# Designing a minibinder for a pyridoxamine 5'-phosphate oxidase family protein

The target is a pyridoxamine 5'-phosphate oxidase family protein from Nitrosopumilus sp., possibly just one domain of it. All structures and binding outcomes here come from computation, not measurement.

Target sequence: MNFKQFCENIVDAHIKKMQESLCLDMPFVIITYKKGEISMKPFLYTDGSPMDYAQQIIDNESPEMYVIASEAWMKKVTHETLDEYAKKYKWGDIIKDDSKEECLIFVGKTMDGKQKFNKIFRIIRHGTEIIFDEIKGRDNRNPDFESEKLT

Starting design: MSFVILDDLDDFLDAPPGRIAILRFRDGDGKIEYLFLRPFTPEELLEFFKENGIDENSEAYKEFMKYIKR

This is the structural model for those sequences.
Amino acid sequence: MNFKQFCENIVDAHIKKMQESLCLDMPFVIITYKKGEISMKPFLYTDGSPMDYAQQIIDNESPEMYVIASEAWMKKVTHETLDEYAKKYKWGDIIKDDSKEECLIFVGKTMDGKQKFNKIFRIIRHGTEIIFDEIKGRDNRNPDFESEKLT
Amino acid sequence: MSFVILDDLDDFLDAPPGRIAILRFRDGDGKIEYLFLRPFTPEELLEFFKENGIDENSEAYKEFMKYIKR
Repeated sequence: MNFKQFCENIVDAHIKKMQESLCLDMPFVIITYKKGEISMKPFLYTDGSPMDYAQQIIDNESPEMYVIASEAWMKKVTHETLDEYAKKYKWGDIIKDDSKEECLIFVGKTMDGKQKFNKIFRIIRHGTEIIFDEIKGRDNRNPDFESEKLT
Repeated sequence: MSFVILDDLDDFLDAPPGRIAILRFRDGDGKIEYLFLRPFTPEELLEFFKENGIDENSEAYKEFMKYIKR
């Protein structure tokens, strides 16, 4: 199983689960691949971030590749309104913004770091129907995440 | 604790713990846009457990309760 296929299978499975059940069993998971075996573990956090817990699993299992799937609150803003929203969202205040949106984030890597996978889906709920709207950059490689730089 | 601006979503894994990440990207017109991202909090995760009937018989619930017990 190559890295791209591994990641896309996980994305498809998560989307299907949410569409069938209206929720995931666990909103935060790490899925690891090692020697043909796939393991899925919820990641919960303690004193730090969800990432601190996920890193412990990665360190302990030494997988060949992994995907982290995470639900999160999101808000898309323009350059012109960035400063306004940065002031508004200090320390988790996004939960109080009625215009916040739900998203599903997938981040995958090979252990050598040479292959990466990134997808974000905006989750739009209409009663029992859930629509996943992928947030993409302009071209095939999603270069806005990599080539934003610069000036 | 502060905001961090990311140019690549995979840096989300390396961002400072527990904080809002700001992902910078270009839209269809080439304009720069920003996506504030914040993972669910412990309280929001507990509400998720309640909504899905996950209780003390679950390993996920037991691990979560260790966290919130302080």

The 70-residue binder pairs its third strand with the target's W73–V77 strand through backbone hydrogen bonds. Its first helix lies against target I105, V107 and I120, and its second reaches target P27 and W73. Each step makes replacements in the working design, the best so far, and is compared with it.

1. With Y34G and F64Y, the modelled interface deteriorates sharply, and no reliable pose emerges. Y34, in the pairing strand, had hydrogen-bonded to target V77 and H79 and rested against L82. Glycine removes the ring and loosens the backbone, making it a likelier cause than the change at 64, in the third helix, which had no consistent target contact.

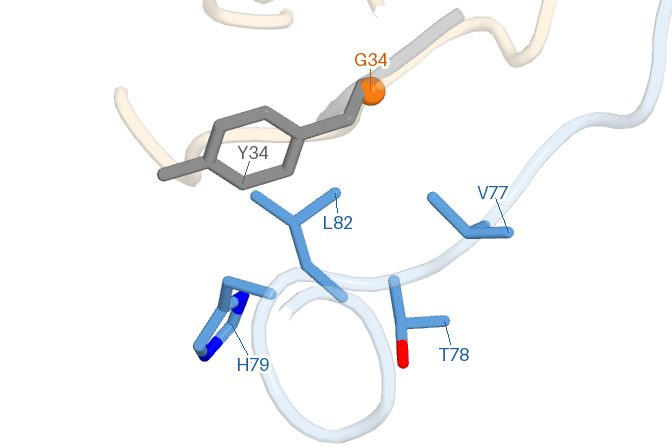
Y34G beside target V77, H79 and L82, with the old side chain gray, the new one orange and the target blue. Here and below, any dashes link polar atoms that lie close in one sampled model; a bond that most other predictions lack is treated as absent in the text.

2. I32L, L35P and P39I, all in the pairing strand, are predicted to be strongly deleterious. The binder's placement becomes uncertain. I32 had only grazed target H79, but L35 lay against M74, K76 and I135, and P39 against target F28. Proline lacks a backbone NH and fits strands poorly, so L35P is the main suspect.

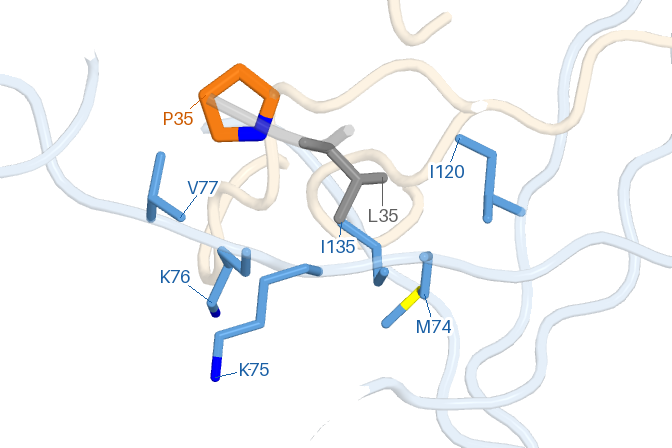
L35P, overlaid on the earlier pose, near target M74, K76 and I135.

3. F12H and R38Y give lower predicted affinity, again without a dependable pose. F12, in the first helix, had covered target I105, while R38 paired with W73 and leaned on I94. Polar histidine may suit the hydrophobic patch poorly, or a rigid ring may fit badly at 38.

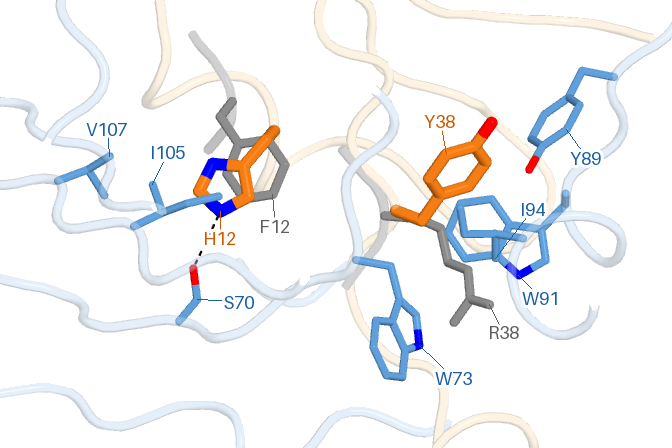
R38Y and F12H with target W73, I94 and I105.

4. After D10E and R26V, the modelled interface improves, and both are kept. In the first helix, D10 had formed a salt bridge with target K116; the longer glutamate reaches K109 as well. In the second strand, V26 gives up arginine's salt bridge to target E148 but pairs with the R138 backbone and contacts N140. Either change could account for the gain.

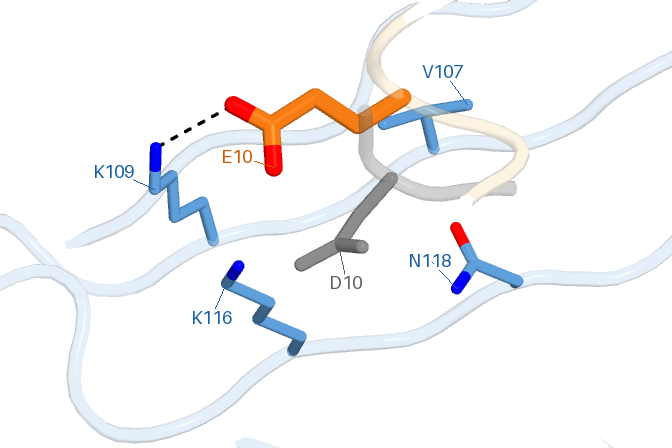
D10E with target V107, K109 and K116.

5. L45K alone is predicted to be beneficial and joins the working design. The leucine, in the second helix, had rested on target P27. Lysine forms a salt bridge with target E71 and a hydrogen bond to the L24 backbone, suggesting that this site rewards a long side chain with a positive tip.

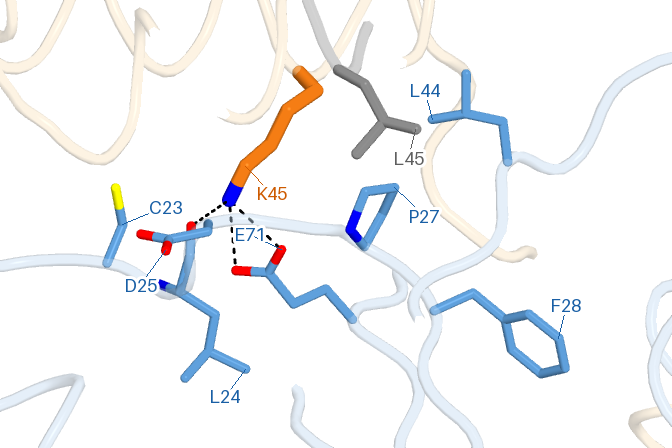
L45K among target L24, P27 and E71.

6. The variant with R19W, L23N and Y34T is inferior by the score. W19 in a loop and N23 in the second strand reach target I94 and F145 respectively, where their predecessors made little contact. T34 preserves backbone pairing with V77 but loses tyrosine's contacts with T78 and H79, which may outweigh those additions.

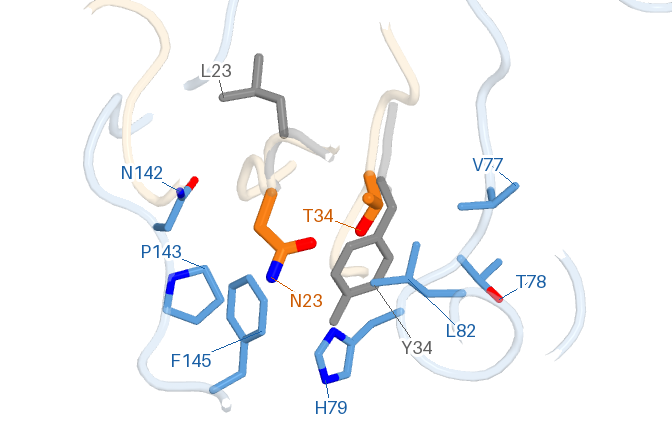
Y34T and L23N with target V77, H79, L82 and F145.

7. Predicted affinity is lower with L6P, A15N and A60I. Position 6 stays clear of the target, loop position 15 still only skims S49 and P50, and I60 in the third helix withdraws from the alanine's contact with target D25. Proline may disturb the binder's first strand, but the contacts offer no clear explanation.

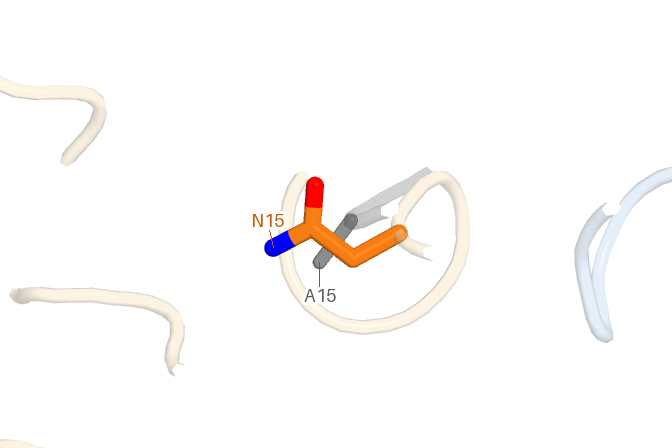
A15N, with no target residue near enough to draw.

8. G28E, F48I and E63M prove superior by the score and are carried forward. In the second helix, the smaller I48 keeps target W73 but releases C23, E102 and R125, while binder N52 takes up C23 and R125, perhaps using the freed space. M63, in the third helix, ends a potentially repulsive contact between glutamate and target D25. Loop position 28 stays peripheral, and no single replacement can be credited.

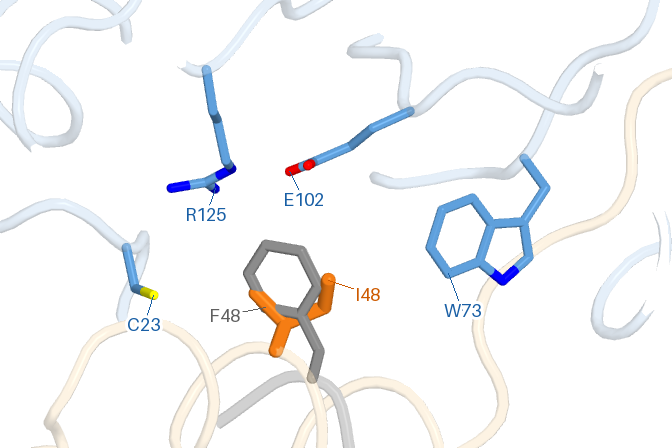
F48I with target C23, W73, E102 and R125.

9. The modelled interface deteriorates with D14N, G18A and F49V. Position 14, in the first helix, still meets target M51, and loop position 18 still brushes W91. In the second helix, valine contacts target L24 instead of C23, so losing the ring's coverage may matter. Binder L13 also slips off M51.

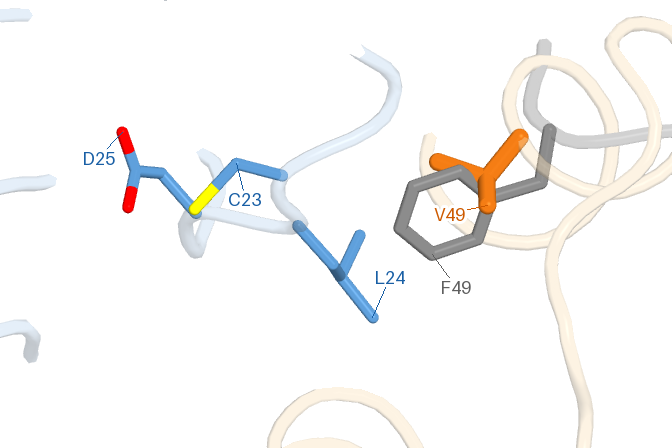
F49V near target C23, L24 and D25.

10. R38W by itself is predicted to be deleterious. Tryptophan maintains strand pairing with target W73 and touches more of its surroundings, but loses arginine's hydrogen bond to the W91 backbone. Binder I20 and F36 also leave target Y89. Together with step 3, this suggests that a flexible, positive side chain fits here better than an aromatic one.

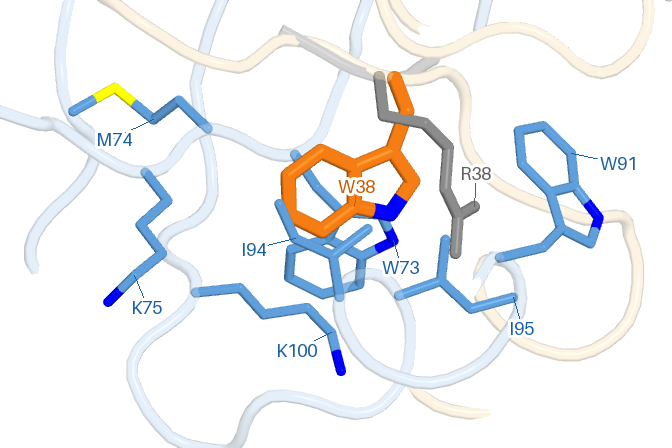
R38W among target W73, W91, I94 and I95.

11. With the loop replacements D7K and P17Y, predicted affinity is higher, and both enter the working design. Proline had touched target G48; tyrosine spreads across Y45, T46 and D47 and forms a backbone hydrogen bond with G48. That broader fit plausibly helps. K7 makes little contact, though it removes a negative charge near target D139.

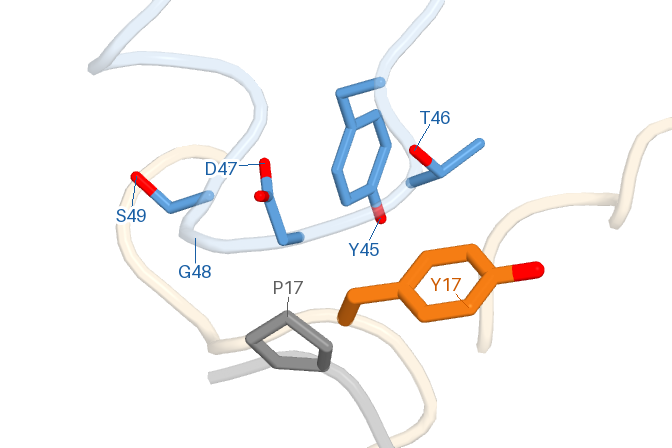
P17Y along target Y45 to G48.

12. L35F with N52Y is inferior by the score. F35 adds target M74 to leucine's contacts with K76 and I135. Y52, in the second helix, retains the hydrogen bond to target R125 but loses C23. The larger rings may fit less comfortably, although the contacts do not settle the cause.

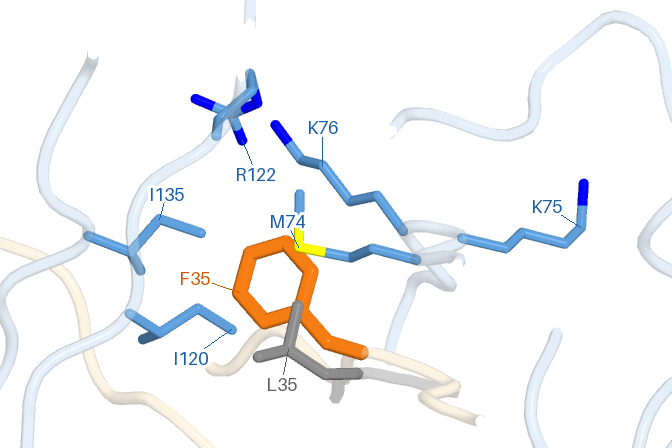
L35F with target M74, K76 and I135.

13. K7F and R24V make predicted affinity far lower. In the second strand, R24 had hydrogen-bonded to the target's R141 backbone and lain against N142, while K7 skirted the same loop. Neither new residue engages the target consistently, suggesting that this polar loop is a poor partner for hydrophobic groups there. Binder F3 and F36 also lose target Y89.

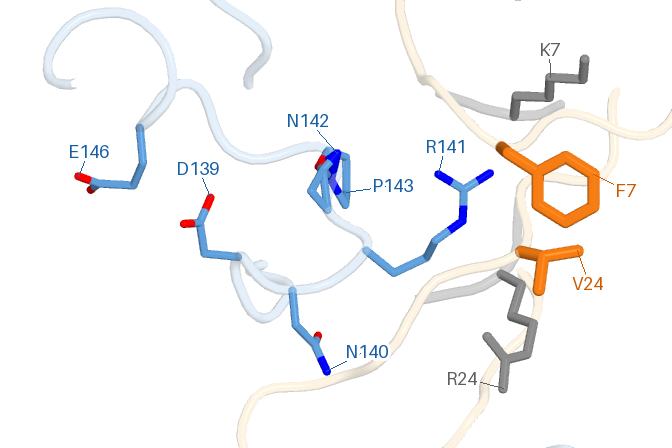
R24V and K7F beside the target's D139–P143 loop.

14. The single replacement A60S is predicted to be deleterious. Alanine, in the third helix, had just grazed target D25, and serine hydrogen-bonds to it. The new bond evidently does not ensure a gain; serine's weaker helix preference or binder N52's lost contact with target L22 may offset it.

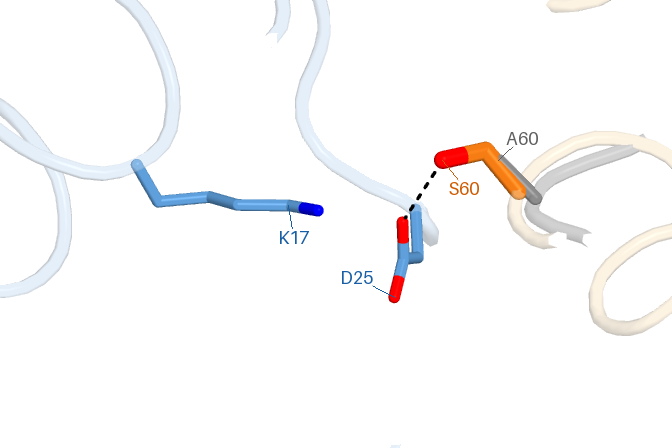
A60S near target K17 and D25.

15. Under F3V, L35F and E44D, the modelled interface deteriorates. Near the binder's N-terminus, valine keeps target A86 and L150 but loses the ring's contacts with Y89 and K90. The shorter D44, in the second helix, still hydrogen-bonds to W73 but leaves I95. F35 again adds M74, which may not compensate for the lost packing.

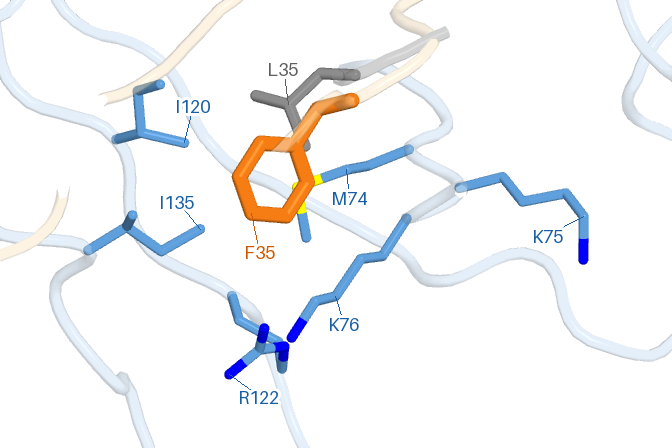
L35F beside target M74, K76 and I135.

16. L6V and R24N yield lower predicted affinity. V6, in the first strand, loses leucine's backbone hydrogen bond to target N142. N24 hydrogen-bonds to N140 and touches P143 and F145, giving up arginine's hold on R141 and N142. As in step 13, arginine's reach may matter, but neither step isolates it.

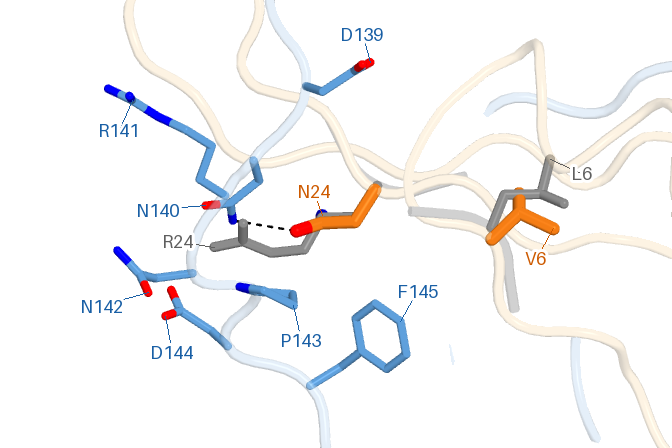
R24N and L6V along target N140 to F145.

The best design overall comes from step 11 and carries D7K, D10E, P17Y, R26V, G28E, L45K, F48I and E63M. It is far superior to the start by the score, with a confidently modelled interface.

Final design: MSFVILKDLEDFLDAPYGRIAILRFVDEDGKIEYLFLRPFTPEEKLEIFKENGIDENSEAYKMFMKYIKR

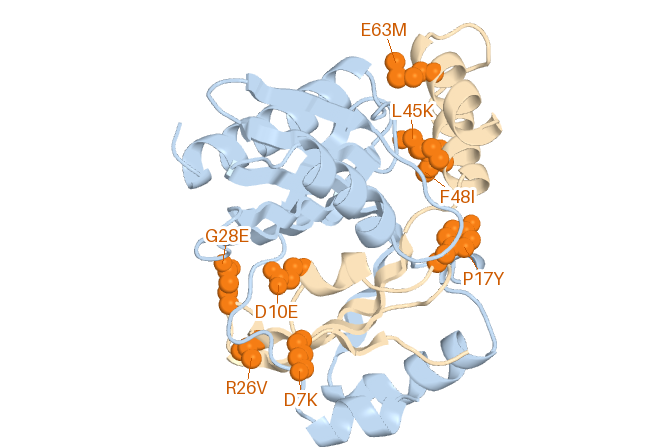
The whole final complex, with the target pale blue, the binder pale orange and side chains changed from the start as orange spheres.

The predictions favor a binder that pairs with the target's E71–V77 stretch, presenting Y34 to H79 and L82, F36 to Y85 and Y89, and a flexible, positive R38 near D93. Hydrophobic binder residues L9, F12 and L13 cover the target's I105 and V107 patch, while the rings of F3 and Y17 meet target Y89 and Y45–D47 respectively. Around this core, the favored design has long, charged side chains: E10 for target K109 and K116, K45 for E71, and R24 for the R141 backbone.

The predictions argue against proline or glycine in the pairing strand, aromatics at 38, serine at 60 and shortening R24. They also give no support to shrinking F3, Y34 or F49, or enlarging L35. Only L45K, R38W and A60S were tested alone, so the other preferences are more tentative.